The target was a bacterial cupin, a member of a protein family built around a small β-barrel. Its binding site was rich in acidic residues and consisted mostly of loops, with a short stretch of helix.

Target sequence: MEHYTIATVAEQHSDFRRVLWTGKHSQLVIMTVPPGGEIGEEVHEVDQILSFVSGVGEAVVSGDKRKVAQGDLVIVPAGRKHNFINTGPNPLVLYTVYAPAEHADGAIHRTKEQADAMEEAGKDEPPSS

Starting design, a 63-residue minibinder: LNAEEAFELRWFLKRLLRSLRRRAKRSGGGRRRALERAIRETQSALRAVRAYESYLKEEARQQ

The two are predicted to dock like this:
């Protein structure tokens, strides 16, 4: 059994992205978006579920915009263009599940810029199936 | 290119890089070297498209 006090764990870290667990069919990740920041416009070939722990922001999925806050959950089906923008004065904290994995196991990206650089360099590939 | 077109190109280049890297891992010798060249050129293109995308976002903010 893998057990996380997930809201507490997510709040205790300030990394842009930190992979907590990678399974055969899914991947658990925590994220923190600083004030004025965003996750960035992206498309994944996997499903993504995002659960917001604290802060306030805006979800954009296929052009559809919606405010997000603590306790909200957003589902981004595979192939949908999306972004999540921190619109508040505090960090936007969330945990997210990819199905299947999207990122390298054990990846830690302190900033969005580092995350983008790691991706470009091929250092953020999920385990091969 | 407008902002939407730039995003589509960035997405295409990311998918291409992922495919090329997976194929290179399964290759050796001359084939691997050729794929590694293609990867380097595609990375350069991706960086350029990201930079252009950033330019367009800043331009739109300033109108």
């Amino acid at each position: 059994m893998e057990h996380y006090t997930i809201a507490t764990v997510a709040e205790q870290h300030s990394d842009f992205r930190r992979v907590l667990w990678t399974g055969k069919h899914s991947q658990l990740v925590i994220m923190t978006v600083p004030p004025g920041g965003e996750i960035g416009e992206e498309v994944h070939e996997v499903d993504q579920i995002l659960s917001f722990v604290s802060g306030v922001g805006e979800a954009v999925v296929s052009g559809d915009k919606r405010k997000v806050a603590q306790g909200d959950l957003v589902i981004v089906p595979a192939g949908r263009k999306h972004n999540f923008i921190n619109t508040g004065p505090n960090p936007l904290v969330l945990y997210t599940v990819y199905a299947p994995a999207e990122h390298a196991d054990g990846a830690i990206h302190r900033t969005k810029e580092q995350a983008d650089a790691m991706e470009e360099a091929g250092k953020d590939e999920p385990p091969s199936s | 290119l407008n902002a939407e077109e730039a995003f589509e190109l960035r997405w295409f280049l990311k998918r291409l890089l992922r495919s090329l890297r997976r194929r290179a891992k399964r290759s050796g010798g001359g084939r691997r070297r050729a794929l590694e060249r293609a990867i380097r050129e595609t990375q350069s293109a991706l960086r350029a498209v990201r930079a252009y995308e950033s330019y367009l976002k800043e331009e739109a903010r300033q109108q």

All structures and binding outcomes described here were computational predictions, and none was measured.

The binder's first helix laid F7 and W11 against the target loop E41–E45 and pointed R10, K14 and R18 at target glutamates. Its second helix brought Q43, L46 and R50 up to the target helix around E120. Each variant was made from, and compared with, the current lead: the best design so far, initially the starting one.

## Variant 1: R18Y/E53K

R18Y/E53K was predicted to weaken binding greatly and was discarded. Binder R18 had formed salt bridges with target E102 and E125 and a hydrogen bond to the E102 backbone, while binder E53 sat near the like charge of target E41. Losing the arginine's charge may have outweighed any relief of that repulsion, but the variant could not be placed reliably on the target.

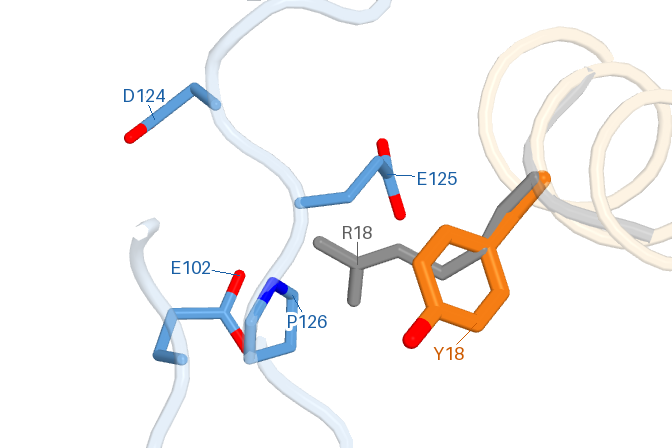
R18Y overlaid on the earlier design's pose, with the old side chain in gray, the new one in orange and target E102, D124, E125 and P126 in blue. Each close-up shows one of several predicted models, with close polar atoms joined by dashes; only those that persist from model to model count as bonds in the text.

## Variant 2: R15V/R50K

R15V/R50K gave a predicted loss, leaving the lead unchanged. Binder R15 had rested against target E45, and binder R50 had paired with target E119 and E120. Valine is short, uncharged and less suited to helices, while lysine keeps the charge but offers fewer hydrogen bonds. The new pose was uncertain, and neither mutation could be singled out.

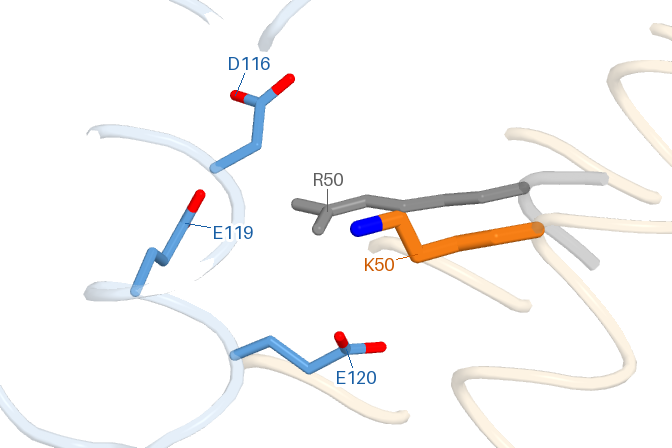
R50K beside target D116, E119 and E120.

## Variant 3: W11I

W11I was predicted to strengthen binding and became the current lead. The tryptophan had lain across target V43, H44 and E45, whereas isoleucine settled against E42 and V43. One helical turn away, binder R15 gained a salt bridge with target E45. The smaller side chain plausibly preserved hydrophobic contact while making room for that charge pair.

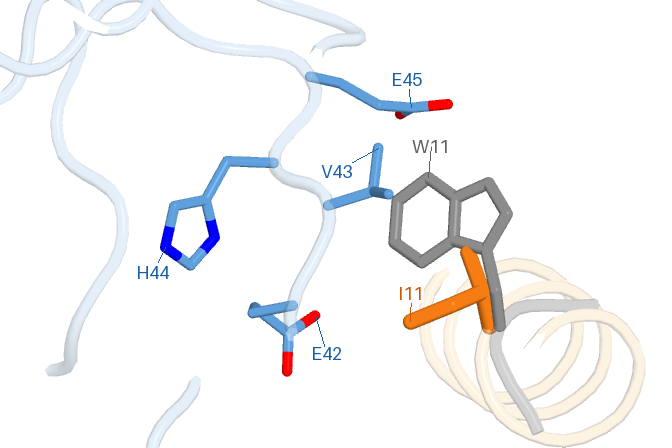
W11I beside target E42, V43, H44 and E45.

## Variant 4: F7W/R18K/R21E

F7W/R18K/R21E brought a large predicted loss and was dropped. Binder F7 had fitted against target E41, E42, V43 and K81, while binder R18 and R21 had paired with target E102 and E125, respectively. A bulkier ring, a shorter cation and a reversed charge could each have hurt, but no dependable pose emerged to show how.

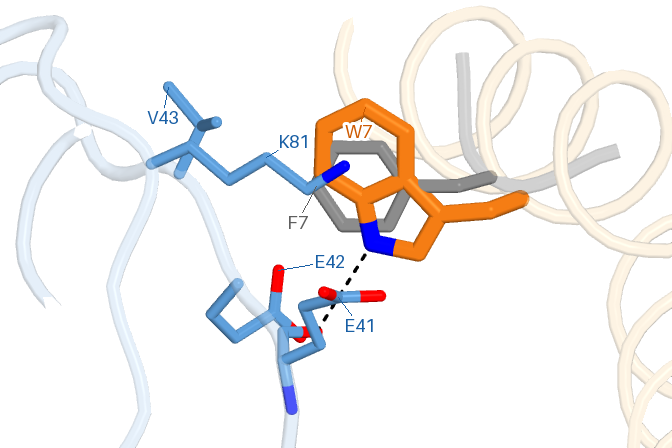
F7W among target E41, E42, V43 and K81.

## Variant 5: R21L/R50K

R21L/R50K was predicted to improve binding, and both mutations joined W11I in the current lead. On the first helix, R21 had hydrogen-bonded to the target E120 backbone and paired with E125; leucine simply lay against E125. Binder K50 kept a salt bridge with target E120 but lacked the arginine's contacts with D116 and E119.

Elsewhere, binder Q43 gained a hydrogen bond to the target A121 backbone, and binder R47 lost its salt bridge with target E120. Leucine may have let this region seat better, although its effect was not isolated.

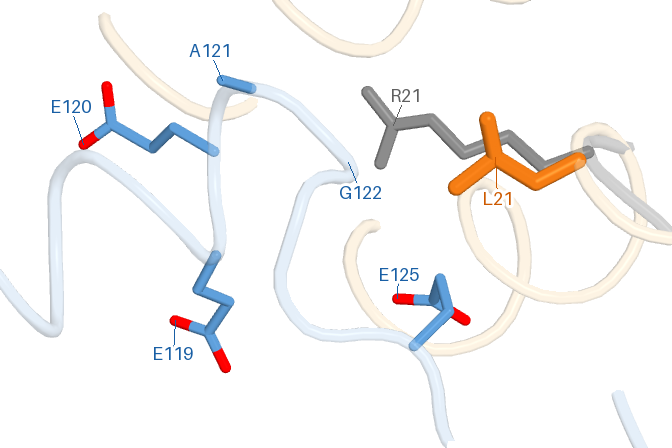
R21L near target E120, A121, G122 and E125.

## Variant 6: K50E

K50E was predicted to impair binding and was not kept. The lysine's salt bridge with target E120 gave way to two negative charges close together. As a single mutation, it suggested that this part of the target helix preferred a positive partner.

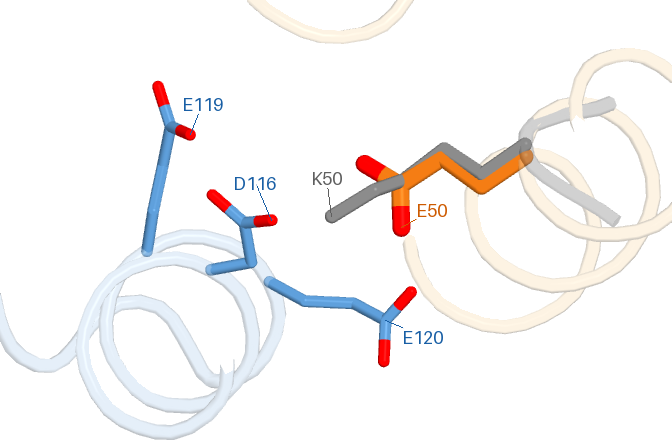
K50E beside target D116, E119 and E120.

## Variant 7: F7K/L17Y/R18N

With F7K/L17Y/R18N, predicted binding weakened sharply, so the lead stood. The mutations removed the ring that lay against the target loop around V43, enlarged a residue that had only grazed target E119 and E120, and took away the charge paired with target E102 and E125. The pose was too uncertain to assign new contacts.

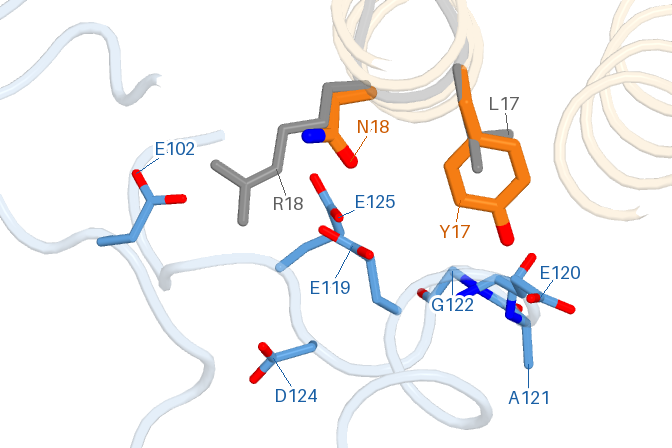
R18N and L17Y overlaid on the earlier design's pose, near target E102, E119, E120 and E125.

## Variant 8: Q62R

Q62R left predicted binding essentially unchanged and was not adopted. Near the end of the binder's second helix, neither glutamine nor arginine made a lasting target contact. Extra positive charge apparently offered little without a partner in reach.

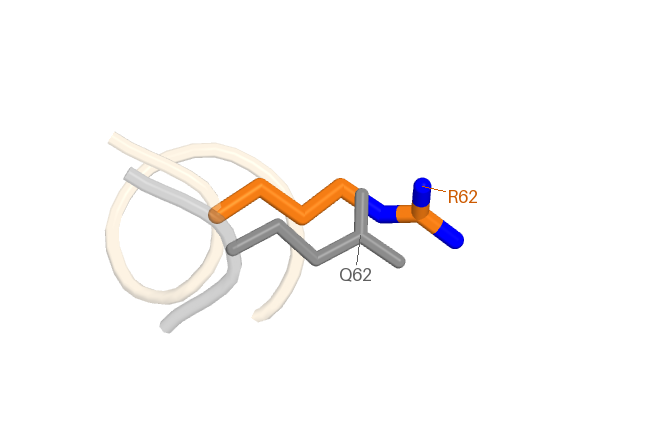
Q62R, with no target residue close enough to be drawn.

## Variant 9: R18E/L46I

R18E/L46I was predicted to impair binding severely and was discarded. Glutamate gave up the arginine's bonds to target E102 and E125 and put a like charge beside E125. Binder I46 only brushed target E120, where leucine had packed, and binder I11 lost contact with target E42. A new salt bridge from binder K50 to target D116 did not compensate. Charge reversal was the likelier cause, though L46I may have contributed.

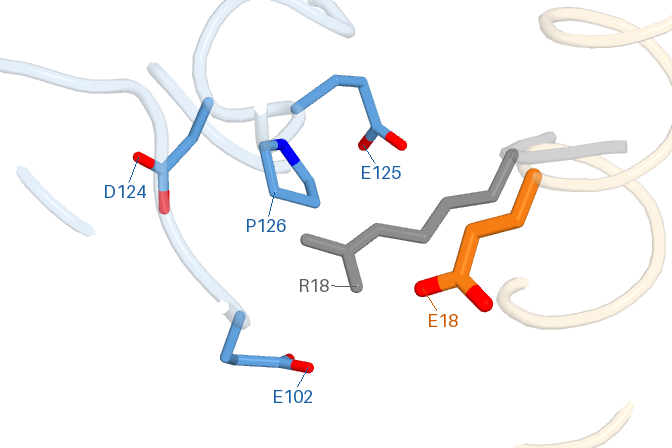
R18E beside target E102, D124, E125 and P126.

## Variant 10: K57H

K57H was predicted to be roughly neutral, and the lead kept its lysine. That second-helix residue had formed a salt bridge with target E41, which histidine scarcely reached. The bridge seemed to contribute little, as often happens when water competes for a charge pair.

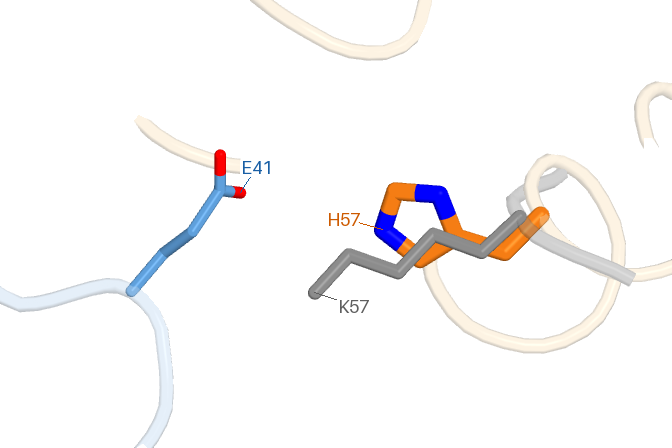
K57H beside target E41.

## Variant 11: K14H/L21R/K57R

K14H/L21R/K57R produced a large predicted loss and was set aside. Binder K14 had bridged target E42, E102 and E119; histidine, shorter and mostly uncharged, engaged only E119, through packing and a hydrogen bond. Binder R57 hardly met target E41. With arginine back at position 21, its earlier contacts returned, as did the binder R47 salt bridge, while binder Q43 lost its bond to target A121. Breaking the K14 network probably mattered, but reversing R21L may also have had a cost.

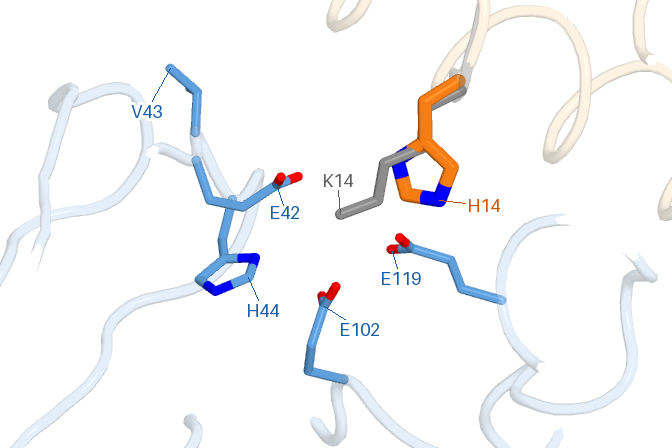
K14H among target E42, H44, E102 and E119.

## Variant 12: R10K/L17K/R18K

R10K/L17K/R18K was predicted to weaken binding greatly and was dropped. Binder R10 had bonded to the target E41 backbone and paired with E42, whereas K10 only skimmed E41. Binder K18 kept the salt bridge with target E102 but lost the backbone bond and the E125 contacts, and position 17 remained marginal. Binder I11, K14 and Q43 also lost contacts, although R47 regained its bridge to target E120.

Net positive charge had risen, so charge alone was evidently not enough. Arginine's broad guanidinium group may have linked backbone and side-chain partners in a way that lysine could not.

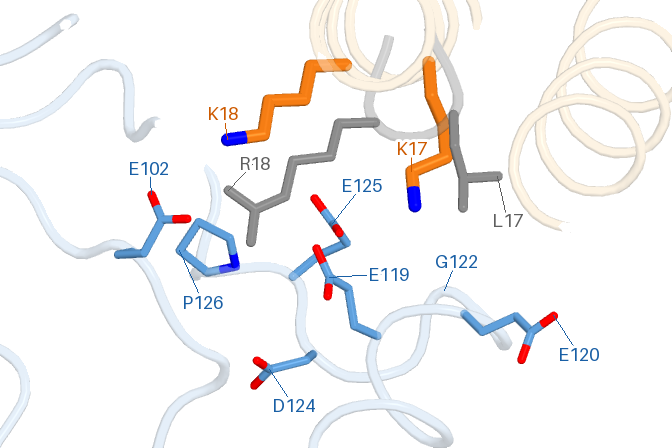
R18K and L17K near target E102, E119, G122 and E125.

## Variant 13: F7W/Q43F

F7W/Q43F led to a steep predicted loss and was not kept. The binder adopted a different pose: its residue 7 left the target loop around V43 for glancing contact with target G122 and E125, and its F43 landed on target V43, H44, E45 and G79. Phenylalanine could not reproduce the glutamine's hydrogen bonds to the target E120 and A121 backbone, and tryptophan may have been too bulky for the original fit. Either could have prompted the shift.

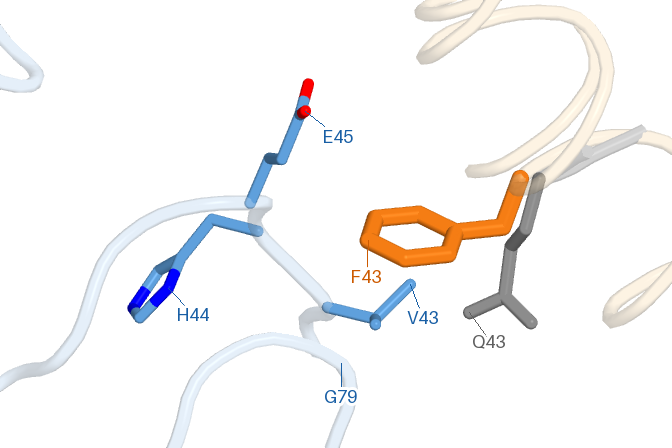
Q43F with the old binder overlaid on the new pose, beside target V43, H44, E45 and G79.

## Variant 14: S19A/S44A/K50R

S19A/S44A/K50R gave a predicted gain and became the current lead. Where binder K50 had paired only with target E120, arginine formed salt bridges with D116, E119 and E120. Binder positions 19 and 44 made no persistent target contact before or after, but alanine favors helices more than serine does. Both the wider charge network and steadier helices could have helped.

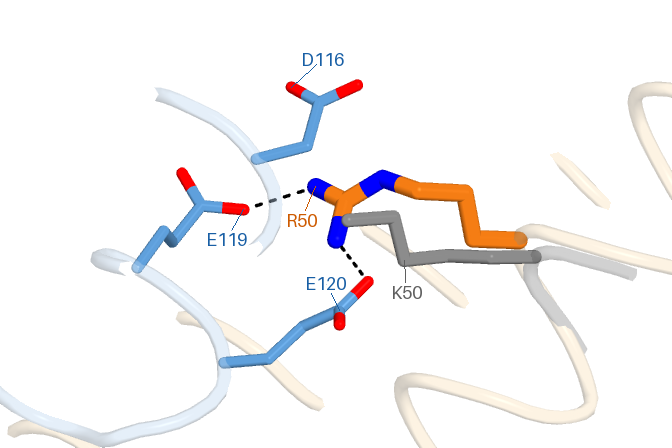
K50R beside target D116, E119 and E120.

## Variant 15: R10E/L21N/R50W

R10E/L21N/R50W was predicted to impair binding heavily, and the lead stayed. Binder R10 had bonded to the target E41 backbone, binder L21 had lain against target G122 and E125, and binder R50 had engaged the acidic target helix. Adding a negative charge, a polar amide and a bulky neutral ring plausibly disturbed all three areas, though no reliable pose was obtained.

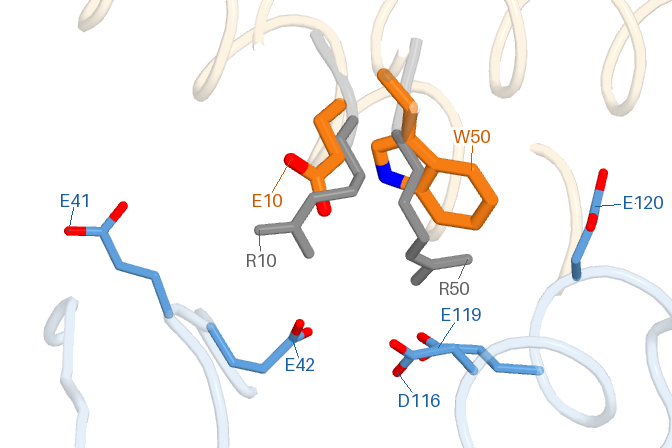
R50W and R10E with target E41, E42, D116, E119 and E120.

## Variant 16: R10N/K14E/R18L

R10N/K14E/R18L showed a large predicted loss and was discarded. These first-helix residues had formed a positive stripe facing target E41, E42, E102, E119 and E125, with binder R18 by now also bonding to the target D124 backbone. The new contacts could not be established, but neutralizing two charges and reversing the third probably removed much of the attraction.

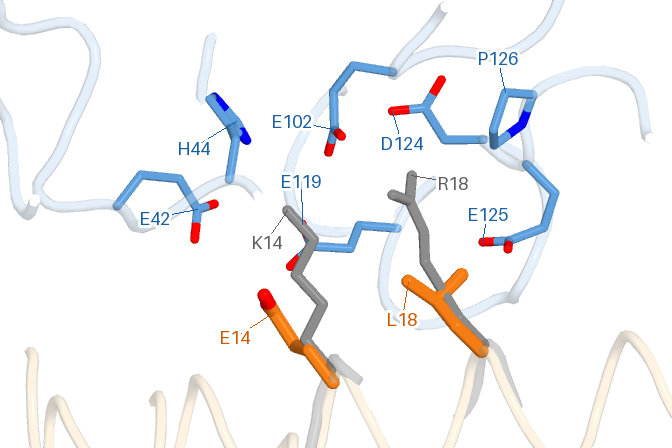
K14E and R18L overlaid on the earlier design's pose, near target E42, E102, E119 and E125.

## Variant 17: R15A/R47Y

R15A/R47Y was predicted to weaken binding and was not adopted. Alanine lost the packing and salt bridge that binder R15 had made with target E45, and binder R18 lost its bond to the target D124 backbone. Binder Y47 rested against target E120 as arginine had, which pointed tentatively to R15A as the costlier mutation.

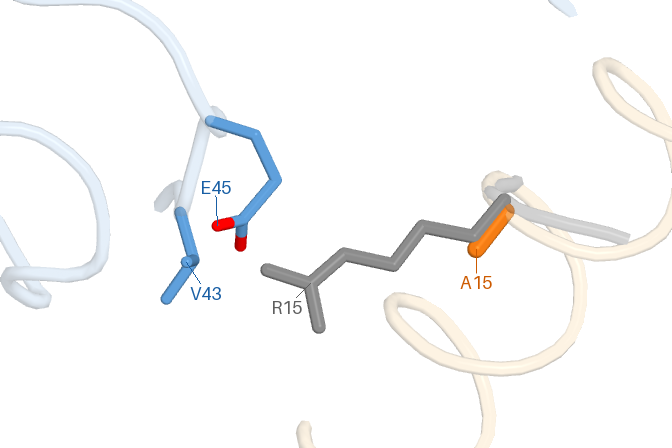
R15A beside target V43 and E45.

## The best design

Variant 14 was the best overall, with a large predicted gain over the start. It carried W11I/S19A/R21L/S44A, position 50 having returned to its original arginine.

Final sequence: LNAEEAFELRIFLKRLLRALLRRAKRSGGGRRRALERAIRETQAALRAVRAYESYLKEEARQQ

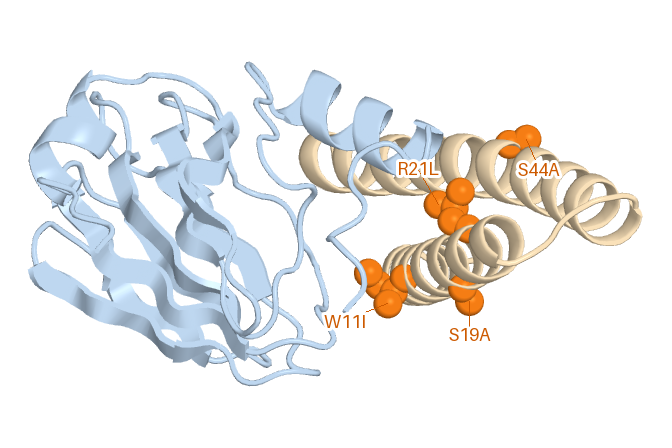
The final complex, with the target in pale blue, the binder in pale orange and the side chains that differ from the start as orange spheres.

## What this target wanted from a binder

The predictions favored positive side chains placed where they could reach several acidic partners: binder K14 against target E42, E102 and E119; binder R18 against target E102 and E125; and binder R50 against target D116, E119 and E120. Every variant that replaced R18, even with lysine, suffered a large predicted loss, although each carried other mutations. Binder R10 and Q43 added hydrogen bonds to the target backbone, and binder R15 paired with target E45.

Around these polar contacts, the models favored moderately sized hydrophobic residues on the binder: F7, I11, L21 and L46, of which only I11 was tested alone. Alanines at positions 19 and 44 accompanied a gain, possibly by supporting the helices, while the mutations at 57 and 62 mattered little.

The predictions disfavored an acidic residue at binder position 50. On the less direct evidence of combined mutations, they also argued against acids at 10, 14, 18 and 21, tryptophan at 7, and side chains unable to reproduce the hydrogen bonds from 10, 18 and 43 to the target backbone.